# Substitutions in a minibinder against a Streptococcus nucleotidyltransferase domain-containing protein

Target sequence: MVYAIEEIKDKIQPIAEKYKLPIVYLFGSYARNEADDESDIDIAVSVQDLDITGFELLDLEAEIKSSFSVPVDFLVVEDIELGKSPIAIQVKKNFEKEKVKLYETGSVRKRLLLS

Starting binder: MKKYLKVEYDRETGEKTYEYVELSDEAIERLIEYHENFKYPRMKLTLERLEDGGLLYRIIRDGKVVKFKAIFPVESENEKPKIDYARYLKAPLQ

Co-folded model of the target and the binder:
Amino acid sequence: MVYAIEEIKDKIQPIAEKYKLPIVYLFGSYARNEADDESDIDIAVSVQDLDITGFELLDLEAEIKSSFSVPVDFLVVEDIELGKSPIAIQVKKNFEKEKVKLYETGSVRKRLLLS
Amino acid sequence: MKKYLKVEYDRETGEKTYEYVELSDEAIERLIEYHENFKYPRMKLTLERLEDGGLLYRIIRDGKVVKFKAIFPVESENEKPKIDYARYLKAPLQ
Repeated sequence: MVYAIEEIKDKIQPIAEKYKLPIVYLFGSYARNEADDESDIDIAVSVQDLDITGFELLDLEAEIKSSFSVPVDFLVVEDIELGKSPIAIQVKKNFEKEKVKLYETGSVRKRLLLS
Repeated sequence: MKKYLKVEYDRETGEKTYEYVELSDEAIERLIEYHENFKYPRMKLTLERLEDGGLLYRIIRDGKVVKFKAIFPVESENEKPKIDYARYLKAPLQ
């Protein structure tokens, strides 16, 4: 099965609100509109300015993964930004090119608010 | 899936929480991976592997442990491991 991006947004929104995530991105084949039945959903969460540990990240990852019937690849935006190996640099380049916003805090949810 | 007792202690409030959880080997590896690959810059954290296969996060502020979060393997939800608070509230000297 292949999820529509709007379905992914609907499932992510309550989780992102619960954990007070500033931003959640989609990337990979779903963000490129190239997903098929074998594709993982690639999700990156920002945790900027949050006081969380690996336990909170583990709970968040599990909650996101349990929301979907297909495999989910879970990354942290701040980890992607810090990667320095050749592979990590390529992941960063692809992420910046492909990323699609699934969620952003309610403070910027309306176009009428000053950007 | 394996059973653990998750213990959290906040030194500033004195709050203790106990929760029985089930975690896969993959989840345990993920906890270790988060510590080894990502250390959020606003908080000093240490991770210690405990003798019986448990894990211990210490949250350190101004050289003192202000909170710890740990998991201890258990065989049932009636098992209550002895929690060495004095040990877990002591900052590592490494």

No measurements enter this account; every structure and outcome was computed.

## Trial 1: Asn37 to Lys and Met43 to Arg

Binder Asn37 lay in the first helix and Met43 in the following loop. Neither had assignable contacts, because the starting binder could not be placed reliably on the target. As a result of the substitutions, predicted affinity increased, and both were kept.

Lys37 made a backbone hydrogen bond with target Ser85, and Arg43 bonded to the backbone of target Leu50. Either may have helped settle the binder.

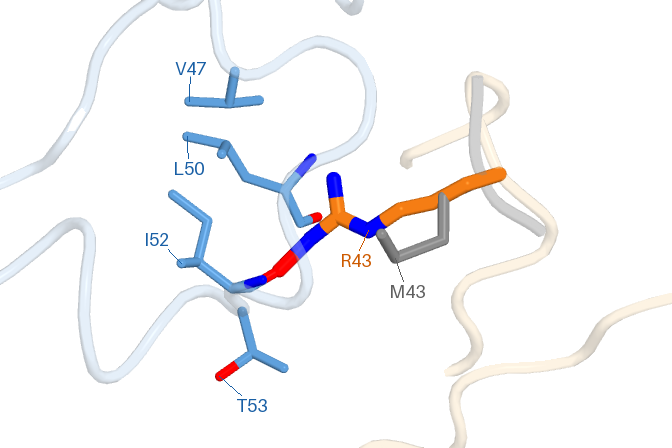
Met43 to Arg near target Leu50, with the old binder superposed on the new pose (old side chain gray, new orange, target residues blue). The close-ups each come from a single predicted structure, whose polar contacts are dashed; some don't hold up in repeat predictions, and the text doesn't count them.

## Trial 2: Tyr34 to Ala and Arg42 to Phe

The binder's helical Tyr34 had touched and hydrogen-bonded to target Val76 and Asp79, while loop residue Arg42 lay against target Glu78. As a variant of the running best, this design was a much stronger predicted binder and replaced it.

The binder repositioned, bringing Ala34 to target Leu58, Phe42 to target Thr53, Gly54 and Leu57, and Phe38 to target Phe74. Less bulk at 34 and a nonpolar ring at 42 may together have fitted this largely hydrophobic surface better.

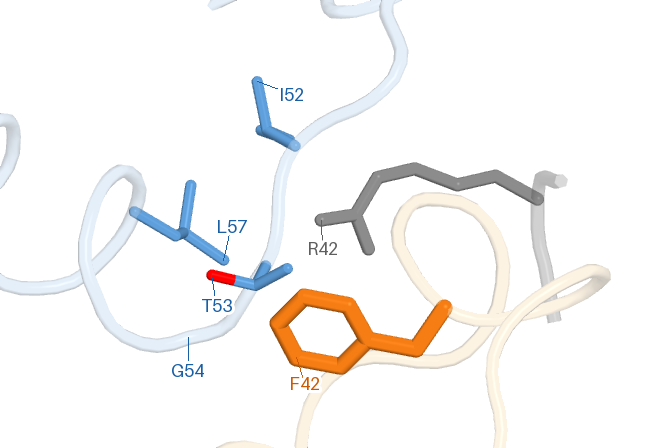
Arg42 to Phe near target Thr53, Gly54 and Leu57, with the old binder superposed.

## Trial 3: Phe38 to Leu and Tyr57 to Gln

Binder Phe38, in the loop, had rested on target Leu57, Phe74 and Val76, and the strand residue Tyr57 on target Thr53 and Phe55. The substitutions likely disfavored complex formation, by a large predicted margin.

In an altered pose, Leu38 left target Phe74 and Val76 for Val47, Ile52 and Thr53. Gln57 hydrogen-bonded to target Thr53 and Gly54 but lost Phe55, and those bonds apparently could not replace the aromatic packing.

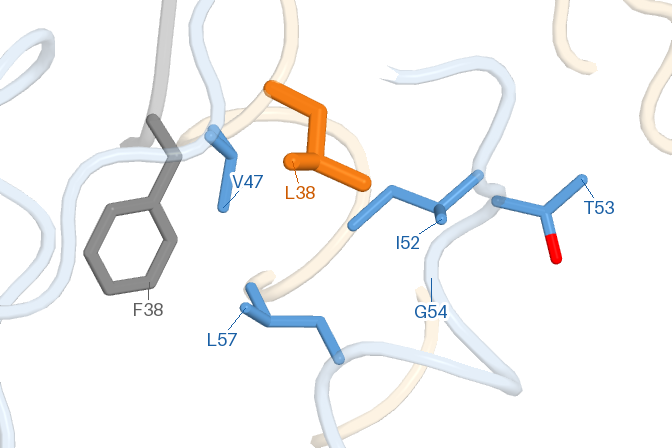
Phe38 to Leu near target Val47, Ile52 and Leu57, with the old binder superposed.

## Trial 4: Tyr40 to Glu and Tyr57 to Val

Binder Tyr40, in the loop, had contacted target Val47, Gln48, Glu78, Asp79 and Leu82, while Tyr57 covered target Thr53 and Phe55. The predicted outcome was a severely destabilized complex.

No dependable placement remained. Both rings were gone, and a glutamate might have been repelled by target Glu78 and Asp79.

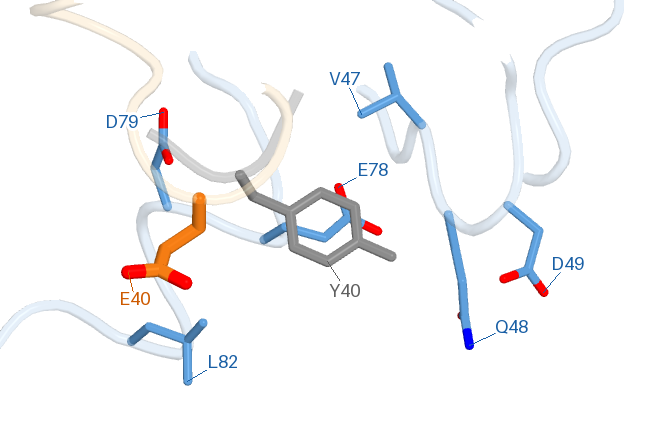
Tyr40 to Glu near target Glu78, Asp79 and Leu82.

## Trial 5: Phe38 to Tyr and Lys39 to Leu

Binder Phe38 had touched target Leu57, Phe74 and Val76, and neighboring Lys39 had made a backbone hydrogen bond with target Asp79. With these substitutions, predicted affinity fell sharply.

Tyr38 bonded to the backbone of target Phe74, but Leu39 turned to target Thr53 and Leu57. The binder moved and its Tyr40 lost contacts, suggesting that the loop had been displaced.

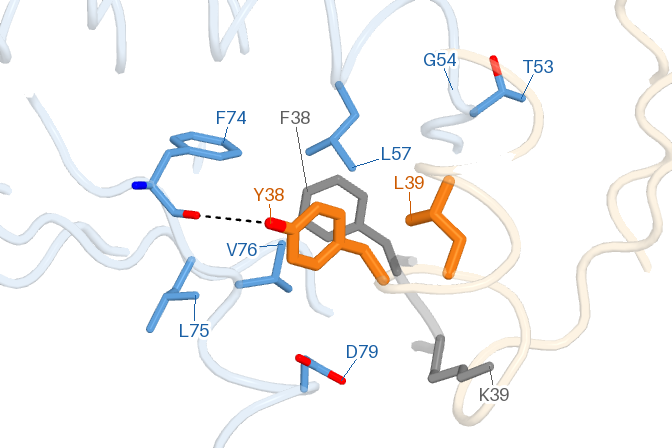
Phe38 to Tyr and Lys39 to Leu near target Thr53, Leu57, Phe74 and Asp79.

## Trial 6: Ala27 to Tyr and Pro41 to Gly

The binder's helical Ala27 had no lasting target contact, while loop residue Pro41 touched target Val47, Leu57 and Val76. This variant was a stronger predicted binder and became the running best.

Tyr27 reached target Phe55 and Leu58. Gly41 made a backbone hydrogen bond with target Asp79, against which binder Phe38 and Tyr40 now also packed. The added ring, glycine's flexibility and backbone NH (which proline lacks), or both could explain the gain.

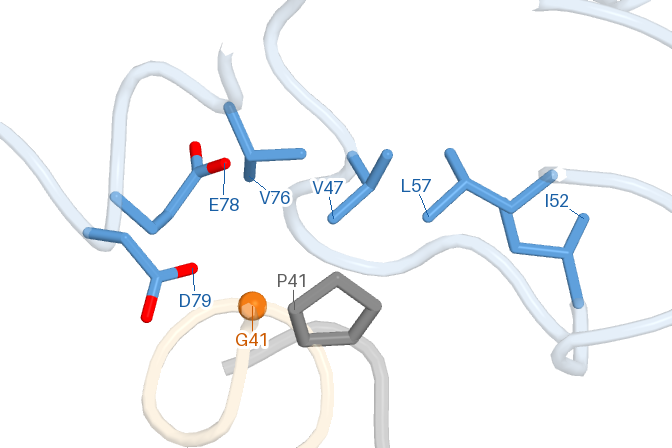
Pro41 to Gly near target Val76, Glu78 and Asp79.

## Trial 7: Tyr40 to Asn and Phe42 to Ser

Binder Tyr40 had spanned target Glu78, Asp79, Leu82 and Gly83, and Phe42 had covered target Thr53 and Leu57. The pair was predicted to disfavor complex formation strongly.

Asn40 retained only target Leu82, Ser42 found no stable partner, and binder Lys39 lost its bond to target Asp79. The small polar residues probably left the loop poorly anchored.

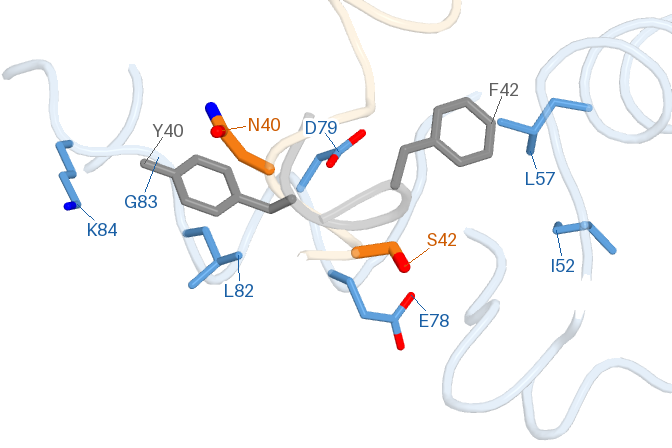
Tyr40 to Asn and Phe42 to Ser near target Leu57, Asp79 and Leu82.

## Trial 8: Phe38 to Met and Tyr40 to Asn

Binder Phe38 had nestled among target Leu57, Phe74, Leu75, Val76 and Asp79, while Tyr40 spanned target Glu78, Asp79, Leu82 and Gly83. The modelled outcome was a far less stable complex.

Met38 moved toward target Ile52 and Thr53, and Asn40 held only target Leu82. The loop's backbone bonds to target Asp79 vanished, perhaps because the rings had positioned it.

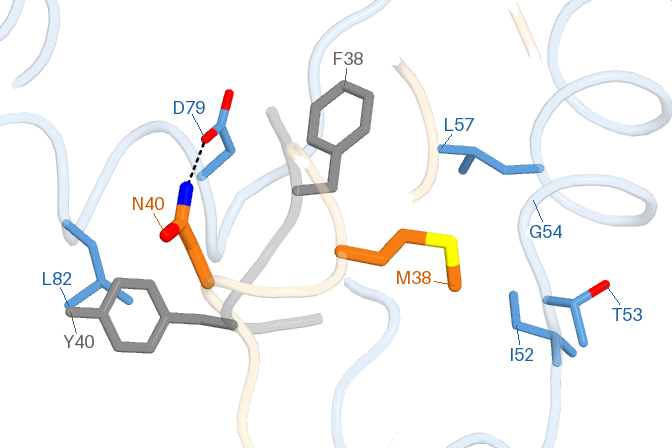
Phe38 to Met and Tyr40 to Asn near target Ile52, Leu57 and Leu82, with the old binder superposed.

## Trial 9: Phe38 to Met and Asp62 to Asn

Binder Phe38 had occupied the patch around target Phe74, whereas Asp62, in another loop, had no persistent contact. After the substitutions, predicted affinity dropped steeply.

Met38 again moved toward target Ile52 and Thr53, and binder Lys39 and Tyr40 lost their bonds to target Asp79. Asn62 made no stable contact, so Met38 was the likelier cause, although it was not tested alone.

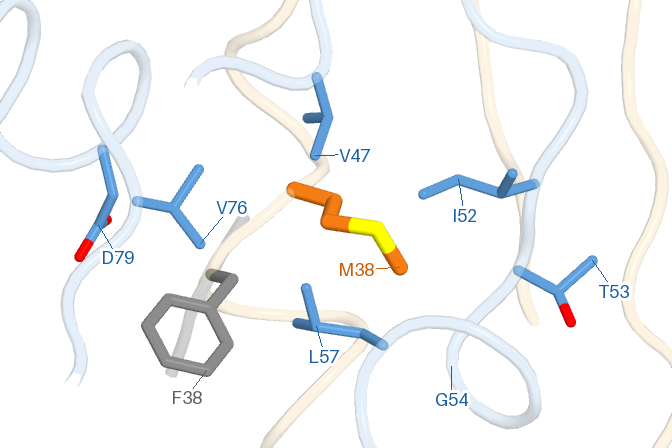
Phe38 to Met near target Ile52, Thr53 and Leu57.

## Trial 10: Lys16 to Val and Phe38 to Met

The binder's strand residue Lys16 had no regular target partner, while Phe38 sat against target Leu57, Phe74 and their neighbors. This variant was a much weaker predicted binder than the running best.

Val16 stayed out of the interface, Met38 left target Phe74, and the loop's backbone bonds to target Asp79 broke. In this setting, methionine seemed unable to hold the loop as the ring had.

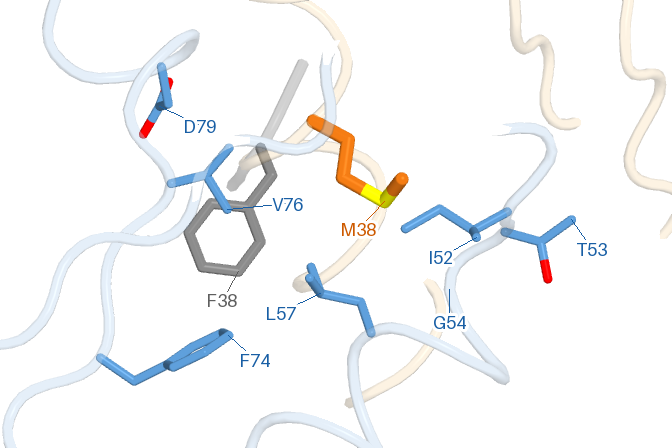
Phe38 to Met near target Ile52, Leu57, Phe74 and Asp79.

## Trial 11: Phe38 to Met and Phe42 to Ser

Binder Phe38 and Phe42 had shared target Leu57, with the former also reaching Phe74 and the latter Thr53. The substitutions likely left predicted complex formation about unaffected, and the running best stood.

Met38 touched target Val47, Ile52, Thr53 and Leu57, Ser42 bonded to the backbone of target Val47, and binder Lys37 gained target Val76 and Asp79. Removing the ring at 42 may have made room for Met38 in an alternative loop arrangement, so the effect of either substitution seemed to depend on its partner.

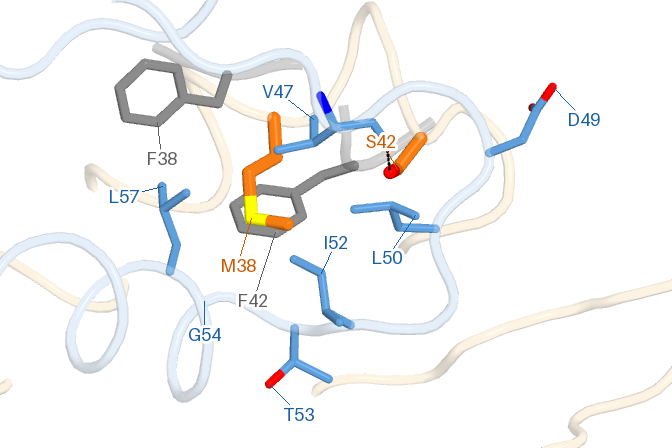
Phe38 to Met and Phe42 to Ser near target Val47, Ile52 and Leu57, with the old binder superposed.

## Trial 12: Tyr40 to Asn and Phe42 to Arg

Binder Tyr40 had lain along target Glu78, Asp79, Leu82 and Gly83, and Phe42 against target Thr53 and Leu57. The computed outcome was a greatly destabilized complex.

The binder moved, leaving Asn40 only grazing target Leu82. Arg42 bonded to the backbones of target Val47 and Leu50, which apparently did not compensate for the loop's weakened hold on target Asp79.

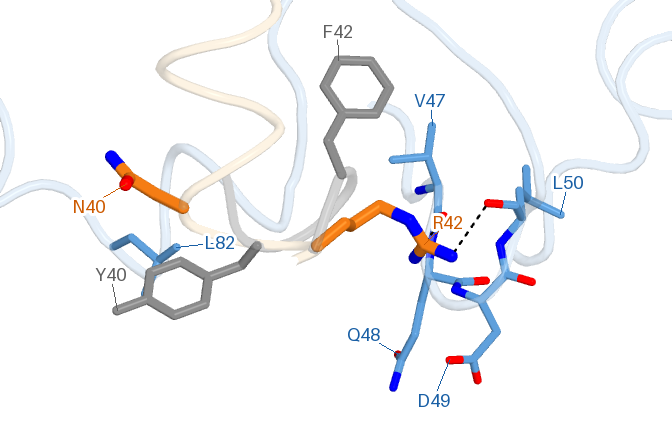
Tyr40 to Asn and Phe42 to Arg near target Val47, Leu50 and Leu82, with the old binder superposed.

## Trial 13: Lys39 to His and Lys69 to Ser

Binder Lys39 had made a backbone bond with target Asp79. The strand residue Lys69 had touched target Thr53 and Phe55 and formed a salt bridge with Glu56. As a result of the substitutions, predicted affinity decreased greatly.

His39 merely brushed target Glu78, Asp79 and Leu82, and Ser69 kept only target Phe55. Losing positive charge beside acidic residues may have mattered, even though binder Lys67 took over the salt bridge.

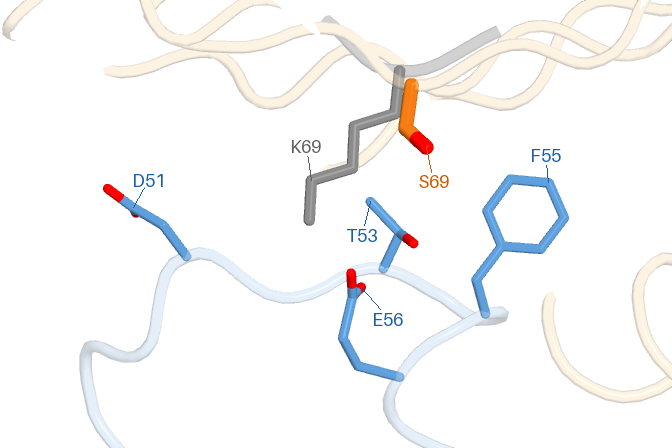
Lys69 to Ser near target Thr53, Phe55 and Glu56.

## Trial 14: Arg30 to His and Ile59 to Arg

The binder's helical Arg30 had touched target Leu58, and the strand residue Ile59 target Asp51 and Thr53. This variant was predicted to bind about as well as the running best and was not adopted.

His30 only skimmed target Leu58. Arg59 bonded to the backbones of target Leu50 and Ile52 and paired with Asp51, but binder Arg61 lost its own salt bridge there. Gains and losses probably cancelled.

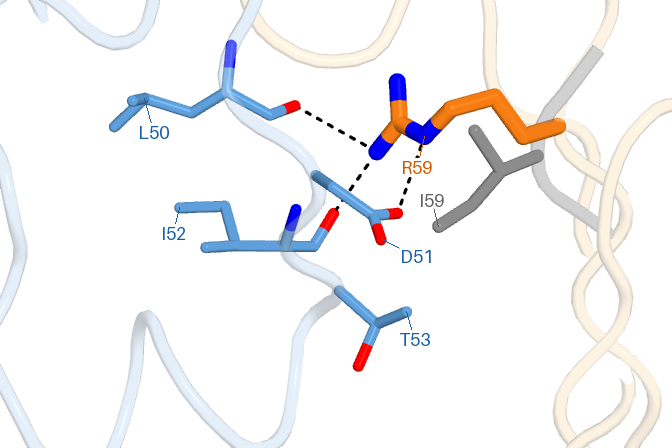
Ile59 to Arg near target Leu50, Asp51 and Ile52.

## Trial 15: Lys6 to Gly and Phe42 to Pro

Binder Lys6, on the first strand, had leaned on target Phe55, and Phe42 on target Thr53 and Leu57. The pair likely worked heavily against complex formation, according to the prediction.

Gly6 lost contact, and Pro42 lay by target Gln48 and Glu78 instead. Proline may have distorted the loop, while glycine uncovered part of target Phe55 and could have loosened the strand.

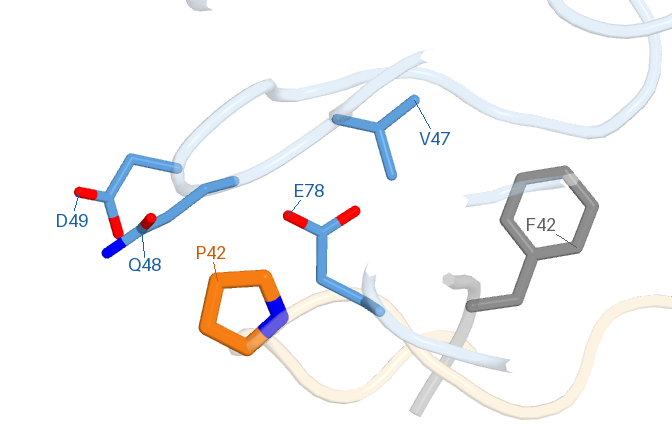
Phe42 to Pro near target Gln48 and Glu78, with the old binder superposed.

## Trial 16: Tyr57 to Ser and Lys67 to Arg

Binder Tyr57 had covered target Thr53 and Phe55 and bonded to the backbone of Gly54. Lys67, on the next strand, had made only slight contact with target Asp51. The predicted outcome was a much less stable complex.

Arg67 bonded to the backbone of target Asp51 and formed a salt bridge with Glu56. Ser57 lost the bond to target Gly54, however, and binder Lys6 and Tyr27 left target Phe55, suggesting that the tyrosine had supported this cluster.

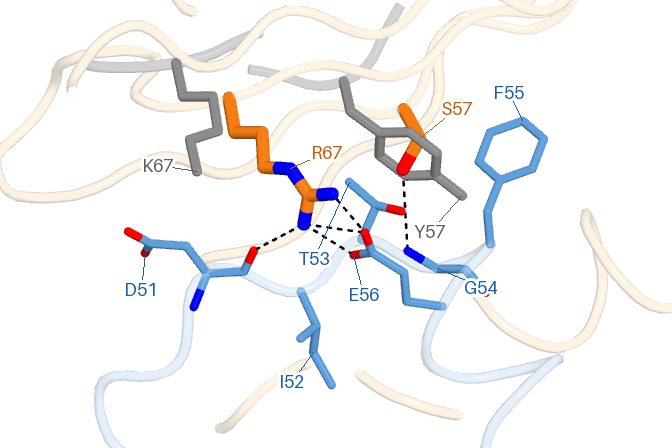
Tyr57 to Ser and Lys67 to Arg near target Asp51, Gly54, Phe55 and Glu56.

## The final design

The best design came from trial 6 and carried Ala27 to Tyr, Tyr34 to Ala, Asn37 to Lys, Pro41 to Gly, Arg42 to Phe and Met43 to Arg. It was predicted to bind far better than the starting binder, with a confidently modelled interface.

Final binder: MKKYLKVEYDRETGEKTYEYVELSDEYIERLIEAHEKFKYGFRKLTLERLEDGGLLYRIIRDGKVVKFKAIFPVESENEKPKIDYARYLKAPLQ

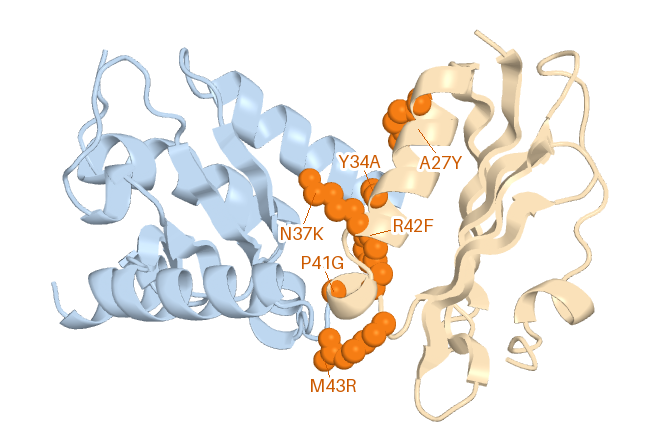
The whole final complex, with the target pale blue, the binder pale orange and side chains that differ from the start as orange spheres.

## What this target wants from a binder

The predictions favored a loop with Phe38 against target Leu57, Phe74 and Val76, Tyr40 along target Glu78, Asp79 and Leu82, and Phe42 on target Thr53 and Leu57. Lys39, Tyr40 and a flexible Gly41 held target Asp79 through backbone hydrogen bonds.

They also favored aromatic and aliphatic cover for target Phe55, supplied by binder Tyr27, Leu31, Tyr57 and Ile71, along with a small residue at binder position 34. At the acidic edge, binder Arg61 and Lys69 supplied positive partners for target Asp51 and Glu56.

The predictions argued against shrinking Tyr40 or Tyr57, replacing Lys39, or trading nonpolar packing for scattered hydrogen bonds. Phe38 was replaceable without loss only when Met38 accompanied Ser42. Because every trial paired substitutions, these preferences for individual positions remain inferences.